# Side chains at the interface of a minibinder and a reductase domain

A binder at this site faces a mixed chemical problem. The target's loops expose backbone groups that need hydrogen-bond partners once water is displaced, while a neighbouring helix presents greasy side chains among charged ones.

The target is a pyrroline-5-carboxylate reductase catalytic N-terminal domain-containing protein from Actinomycetes, and the binder has 64 residues. Every structure here, like every gain, loss or neutral effect, is a computational estimate rather than a measurement.

Target sequence: MATLGIIGAGAIGTRLAQQAITAGIDVVLANSRGPETLAETVAQLGARARAATPAEAARAGDRVVVSIPLAAYRQLPVAELAGKVVLDTSNYYASRDGRLPRLDTGELTTSELVQQHLAGAHLVKAFNSISDHHIPALARPAGAPDRTALPIAGDDPQAKADAAELISRLGFDTVDAGPLSESWRFEPETDPYVLPYSADPDAVMASWERLVEALRNGNPPQLPAPDPGAPLPAARLRALLAGASRKLTADRMIA

Starting binder: GKTMREQLTEAIYDIYGKQLSPARLNEVVDASERYVRIQLANNPELDEDEEVQKLIEQLRQGKR

Backbone model:
Amino acid sequence: MATLGIIGAGAIGTRLAQQAITAGIDVVLANSRGPETLAETVAQLGARARAATPAEAARAGDRVVVSIPLAAYRQLPVAELAGKVVLDTSNYYASRDGRLPRLDTGELTTSELVQQHLAGAHLVKAFNSISDHHIPALARPAGAPDRTALPIAGDDPQAKADAAELISRLGFDTVDAGPLSESWRFEPETDPYVLPYSADPDAVMASWERLVEALRNGNPPQLPAPDPGAPLPAARLRALLAGASRKLTADRMIA
Amino acid sequence: GKTMREQLTEAIYDIYGKQLSPARLNEVVDASERYVRIQLANNPELDEDEEVQKLIEQLRQGKR
């Protein structure tokens, strides 16, 4: 019997819940507002899903996905996550999360900070570097010739193997980028982050520029069609990770 | 309660956070705040929180 706990019901958490259910994995989904706020979401996901508190989702899950804004990481249920393989999907966005000096200086990666708080958990950074729309678009059965690879990082080799098995059931290959200290290689603004999964990254950028211009002029937003995605083979992902540059821009430091 | 900018930041990063760089996300937040301020300036009887939530809902519906 396989159960995936999901703490966080935003875009990524909801997409991962859908993939897990398609794979025959039961889902226990939680948010910060309370399980009653998830009734419509759970109804849409179907009979394999139920709503719970974060502590209940952590207890019920064989593995647990954390998909919350980084700013809220101290609210995670430390005791209930102890001993668990925990997939950390978070990214640091200073304008959203507030300034975190140890991340701003590069002393810690985002997932190292989360791992310090979740001292008893076996944290694996995963699913932080793909758009939520690309998850269902690019998921493929194991062995498919066009299967997309996602990067992972973690300090516990068994936890990485366990996470990789789950990620394969969700439709993706993995490339192990090393310990959490190396997970900067697929943080925002690095080459493996997001754009390699796009079918037409120039069109994506142009459509966002049009949205911004419309809003600045007081005009109703004209939303782009979702990018359909392009498969990213493990060999290409491996090359992107190897060539990644740790260039932190001021945007991560601006409130 | 949350300010206009806090509400927009939270929603936009949830909707678009894995699609855009932080620089681009901040551009969308800035433009969204400006959009709402233009609506309020053009009709001062509008409620700020309602206009913020209306824009957020439009942006969420575009993801379909």

Each candidate is made from the template, the best design so far, and compared with it. Residues belong to the binder unless labelled as the target's.

## Y13->W

With Y13->W, in helix 1, predicted affinity falls sharply. Either ring rests against target Y93 and R96, but A23 loses its backbone hydrogen bond to target D251, and L25 leaves target Y93. The larger indole may displace nearby helix 2.

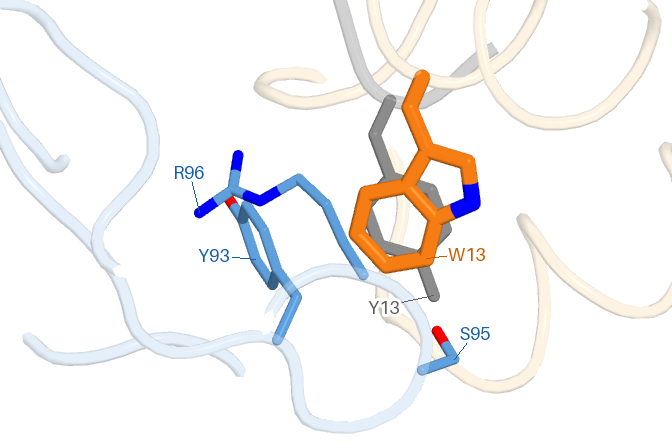
Y13->W beside target Y93, S95 and R96, with the old side chain gray, the new one orange and target residues blue. Here and below, any dashes link polar atoms that lie close in one sampled model; the text goes by what most predictions agree on, which may be fewer bonds.

## K18->T, P22->K and V28->L

The candidate combining K18->T, P22->K and V28->L scores far below the template. In the loop after helix 1, K18 touches target I12, N128 and S131 and hydrogen-bonds to the backbone of target T89. Threonine keeps only a backbone bond to target S131.

In helix 2, K22 trades proline's contacts with target Y93, P188 and E189 for target D251, while L28 reaches target L211. Either loss could explain the drop.

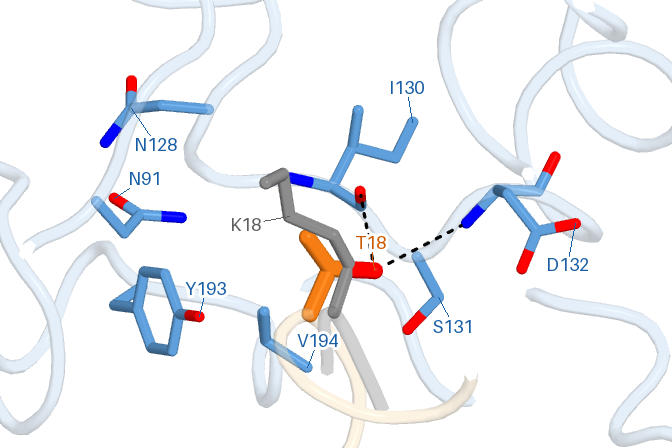
K18->T near target N128, I130 and S131.

## Y16->N, R24->N and G62->I

Predicted affinity decreases greatly with Y16->N, R24->N and G62->I, one in each helix. Originally Y16 lies against target W208, R24 forms a salt bridge with target E209, and G62 grazes target L223. The candidate cannot be placed reliably, so its contacts are unknown.

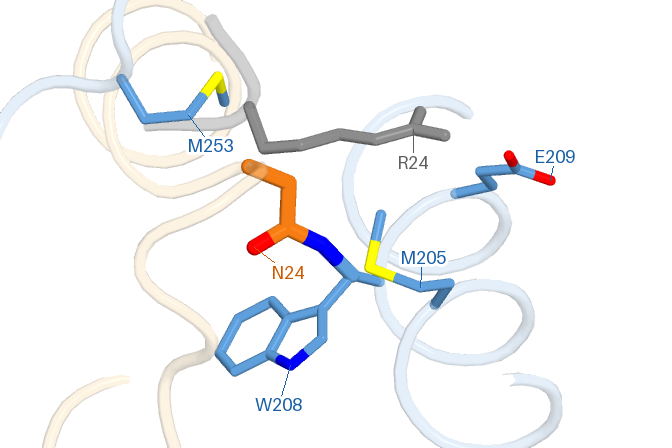
R24->N near target M205, W208 and E209.

## Y16->N

On its own, Y16->N scores below the template. Asparagine still touches target W208, but the adjacent G17 backbone loses its hydrogen bonds to target Y93 and Y193. The aromatic ring probably helps position the loop.

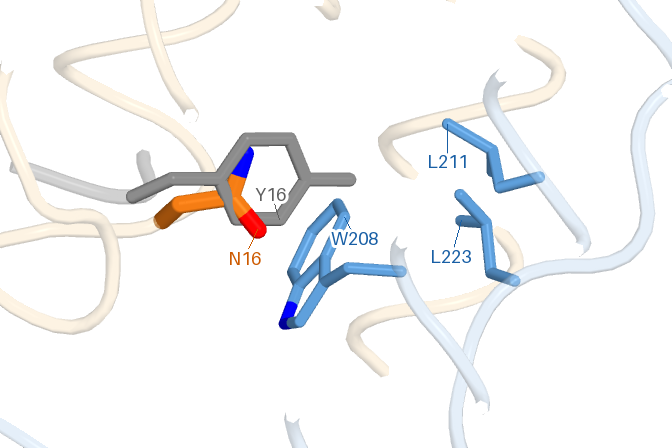
Y16->N beside target W208, L211 and L223.

## G17->F, Y35->L and Q39->Y

Together, G17->F, Y35->L and Q39->Y make predicted affinity fall steeply. In the template, Y35 and Q39 of helix 2 meet the turn around target G218. No trustworthy complex emerges for the candidate. Phenylalanine may not suit the loop shape that glycine allows, but the effects cannot be separated.

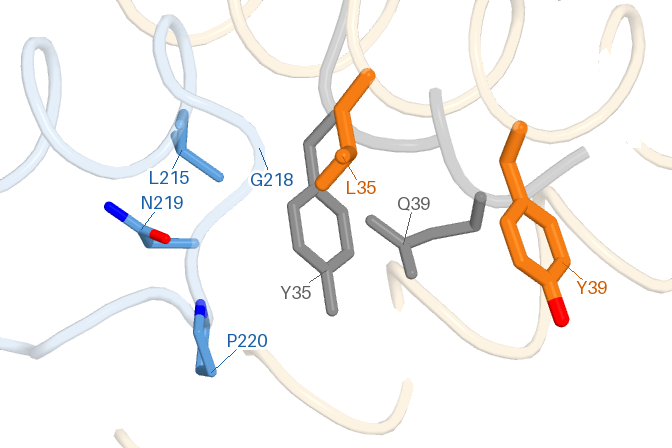
Y35->L and Q39->Y near target L215, G218 and N219.

## A31->M, Y35->F and K63->E

Predicted affinity decreases with A31->M, Y35->F and K63->E. In helix 2, M31 exchanges contact with target V212 for target R216, while F35 keeps tyrosine's partners. In helix 3, the salt bridge from K63 to target D132 gives way to neighbouring negative charges, a plausible contributor.

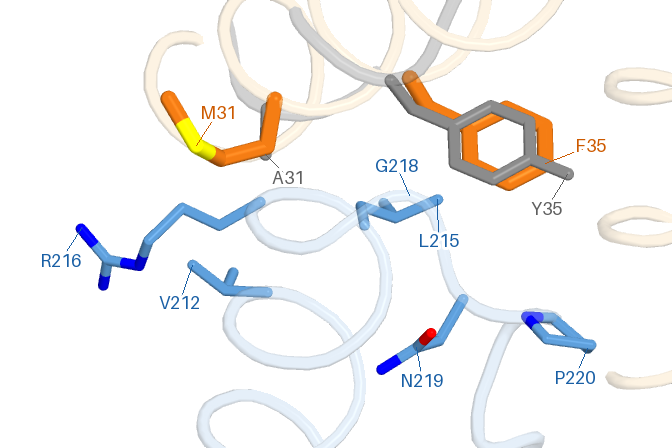
Y35->F and A31->M along target V212, L215, R216 and N219.

## P22->A, A31->L and K63->R

A large fall in predicted affinity follows P22->A, A31->L and K63->R. Arginine preserves the salt bridge and adds a hydrogen bond to target H133, and L31 reaches target R216. However, A22 lacks proline's contacts, and K18 loses its backbone bond to target S131. These losses apparently outweigh the additions.

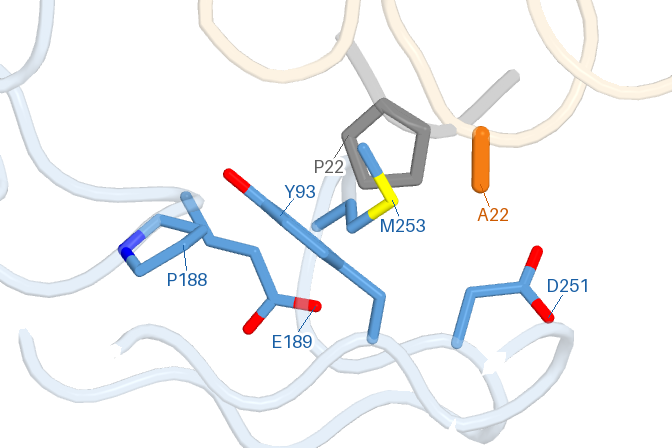
P22->A beside target Y93, P188, E189 and D251.

## A31->I

A31->I scores far below the template. Alanine's methyl sits against target V212 and L215, whereas isoleucine meets target L215 and R216. Farther away, K18 loses its bonds to the backbone of target T89 and S131, suggesting that bulk here levers the loop out of place.

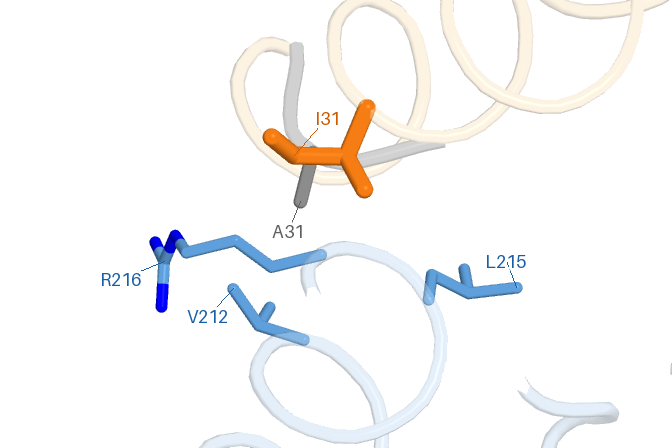
A31->I against target V212, L215 and R216.

## L25->R

Predicted affinity falls sharply with L25->R, in helix 2. Both side chains touch target Y93, but G17 loses its bond to that tyrosine, and helix 1 loses contacts with target A11 and R96. A long, charged side chain may disturb this aromatic patch.

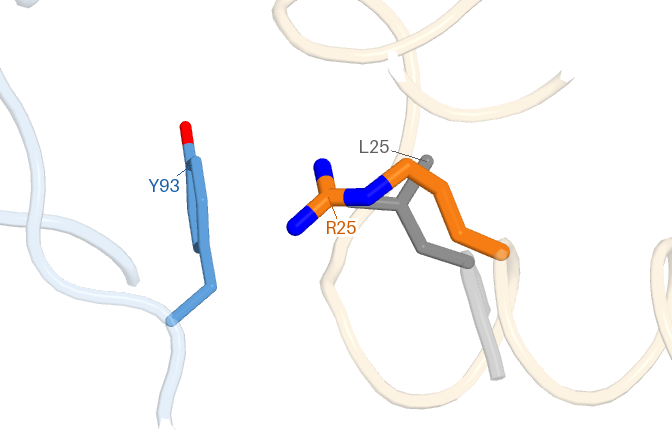
L25->R beside target Y93.

## A31->L

A31->L alone brings a large decrease in predicted affinity. Leucine keeps alanine's partners and adds target R216, yet K18 loses its backbone bond to target S131, and I38 leaves target G218. Since leucine and isoleucine branch differently, size looks like the shared problem.

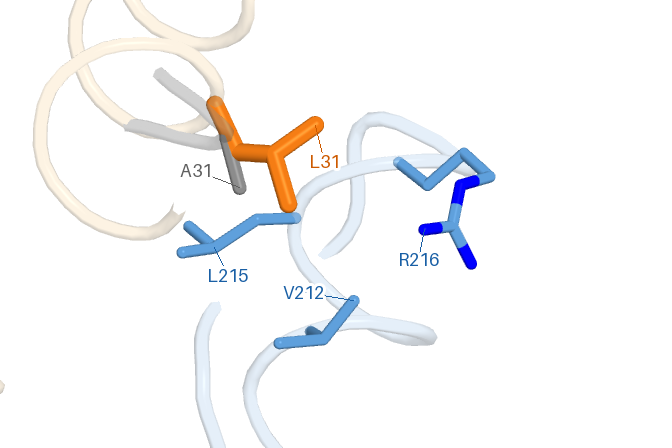
A31->L against target V212, L215 and R216.

## L55->Y

L55->Y, in helix 3, leaves predicted affinity essentially unchanged. Tyrosine retains contact with target P221 and also reaches target L215. There seems to be room for a ring but little benefit, and the starting design remains the template.

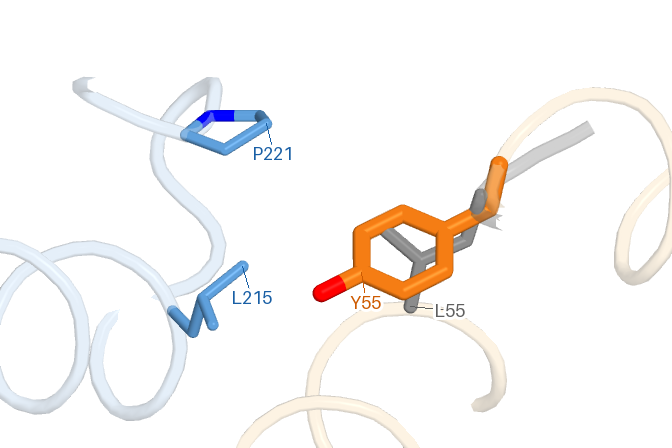
L55->Y near target L215 and P221.

## K18->R

With K18->R, predicted affinity rises, and this candidate becomes the template. Arginine keeps lysine's hydrogen bond to the backbone of target T89 and adds others to the backbone of target F127 and N128. The charge is unchanged, so the likely advantage is geometric: the flat guanidinium group can donate to several carbonyls at once.

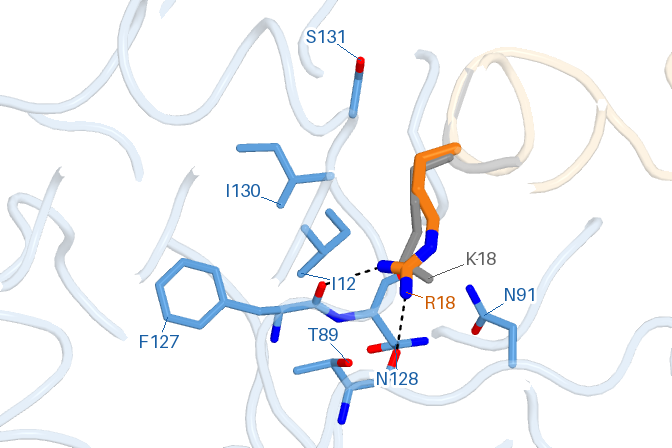
K18->R among target I12, T89, F127 and N128.

## R24->K, R34->E and Q58->E

Predicted affinity increases with R24->K, R34->E and Q58->E, and all three join R18 in the template. K24 only brushes target M205, where arginine rested. In helix 2, E34 still touches target R216 but gives up the bond to its backbone. In helix 3, E58 settles against target P221.

Replacing a positive charge with a negative one beside target R216 may help, although no salt bridge appears and no mutation is tested alone.

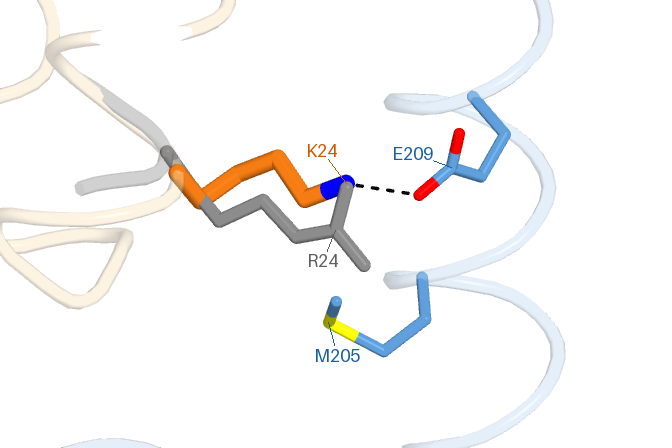
R24->K near target M205 and E209.

## R18->N, E27->K and L59->A

The candidate with R18->N, E27->K and L59->A scores below the new template. Asparagine finds other hydrogen bonds, including to target N91 and Y93, but misses the backbone of target T89 and F127. K27, in helix 2, stays marginal, and A59, in helix 3, loses contact with target P221. Shorter reach at 18 and 59 may both matter.

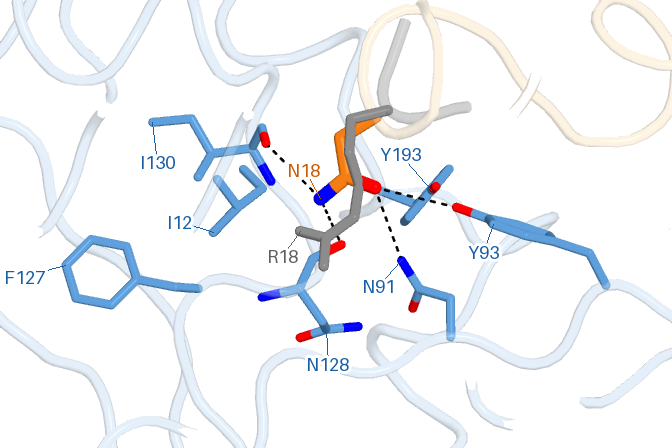
R18->N among target N91, Y93, F127 and N128.

## K24->F, S32->W and L59->Y

Predicted affinity decreases steeply with K24->F, S32->W and L59->Y. F24 spreads across target M205, W208, E209 and V212, W32 presses on target L215, and Y59 adds target L223. Meanwhile R18 loses its bond to the backbone of target N128. The extra bulk may compromise the loop's fit.

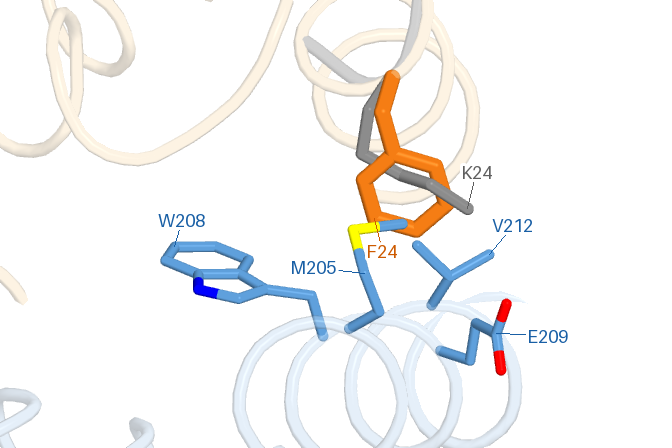
K24->F against target M205, W208, E209 and V212.

## I38->Y

I38->Y, in helix 2, scores below the template. Either residue touches target G218. Y35 loses contact with target N219, while E27 gains a salt bridge to target R216, so the contacts do not clearly explain the decrease.

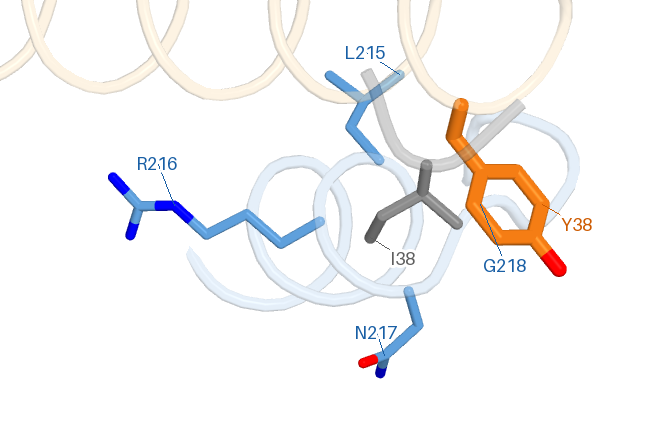
I38->Y beside target R216, N217 and G218.

## E58->H

With E58->H, predicted affinity falls. Histidine keeps the contact with target P221 and adds a hydrogen bond to its backbone, but L59 loses its hold on that proline. The new bond may be worth less than the lost nonpolar contact.

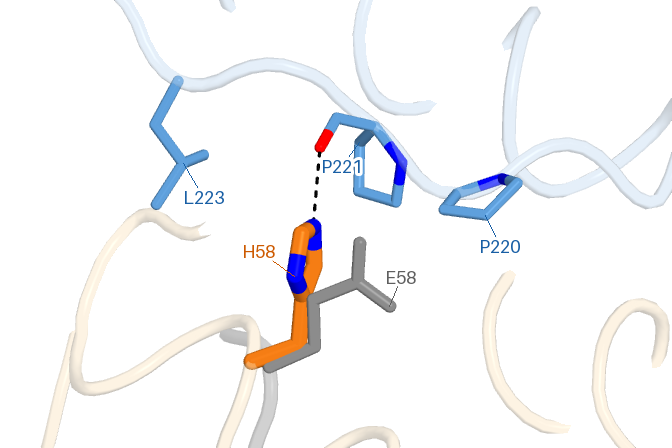
E58->H near target P220, P221 and L223.

## Q39->F

Q39->F scores far below the template. Glutamine's amide hydrogen-bonds to the backbone of target G218. Phenylalanine cannot replace that bond and finds no stable partner, which probably accounts for the loss.

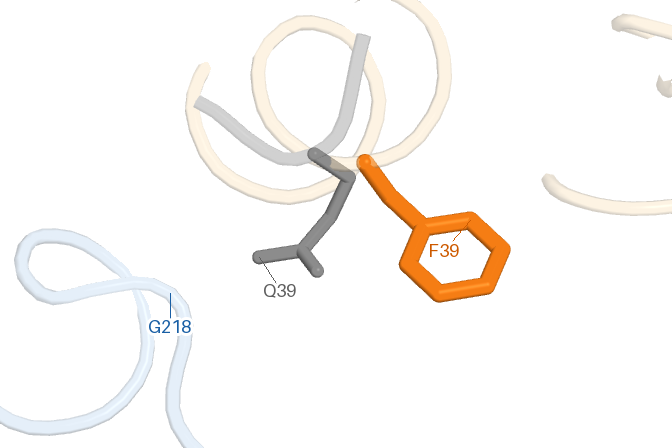
Q39->F near target G218.

## What the target wants from a binder

The best design carries K18->R, R24->K, R34->E and Q58->E, and its predicted affinity is far above that of the start.

Final binder: GKTMREQLTEAIYDIYGRQLSPAKLNEVVDASEEYVRIQLANNPELDEDEEVQKLIEELRQGKR

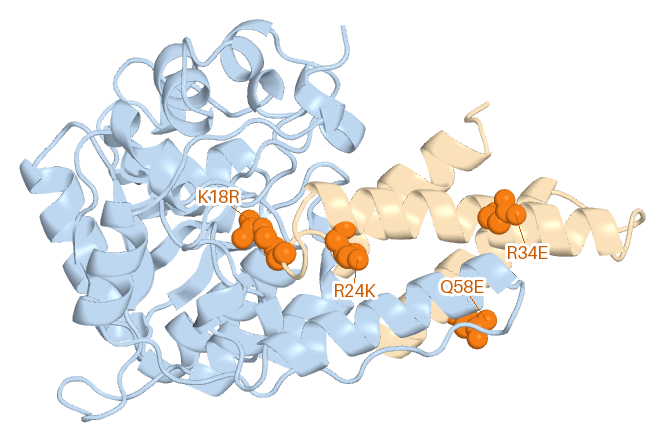
The final complex, with the target pale blue, the binder pale orange and the mutated side chains as orange spheres.

The predictions most clearly favor arginine at 18, donating hydrogen bonds to the target's backbone. Around it they favor keeping tyrosines at 13 and 16 and leucine at 25. G17 and P22 also engage target Y93, though they are changed only in combinations.

Along helix 2, the preference is for a small residue at 31, isoleucine over tyrosine at 38, and a hydrogen-bonding amide at 39. The best model also keeps a ring at 35 against target L215, leucine at 59 against target P221, and a positive charge at 63 beside target D132. K24, E34 and E58 are supported only as a set.

The predictions disfavor bulk at 31, tryptophan at 13, arginine at 25 and phenylalanine at 39. More generally, they favor preserving the loop's hydrogen bonds over adding contacts elsewhere.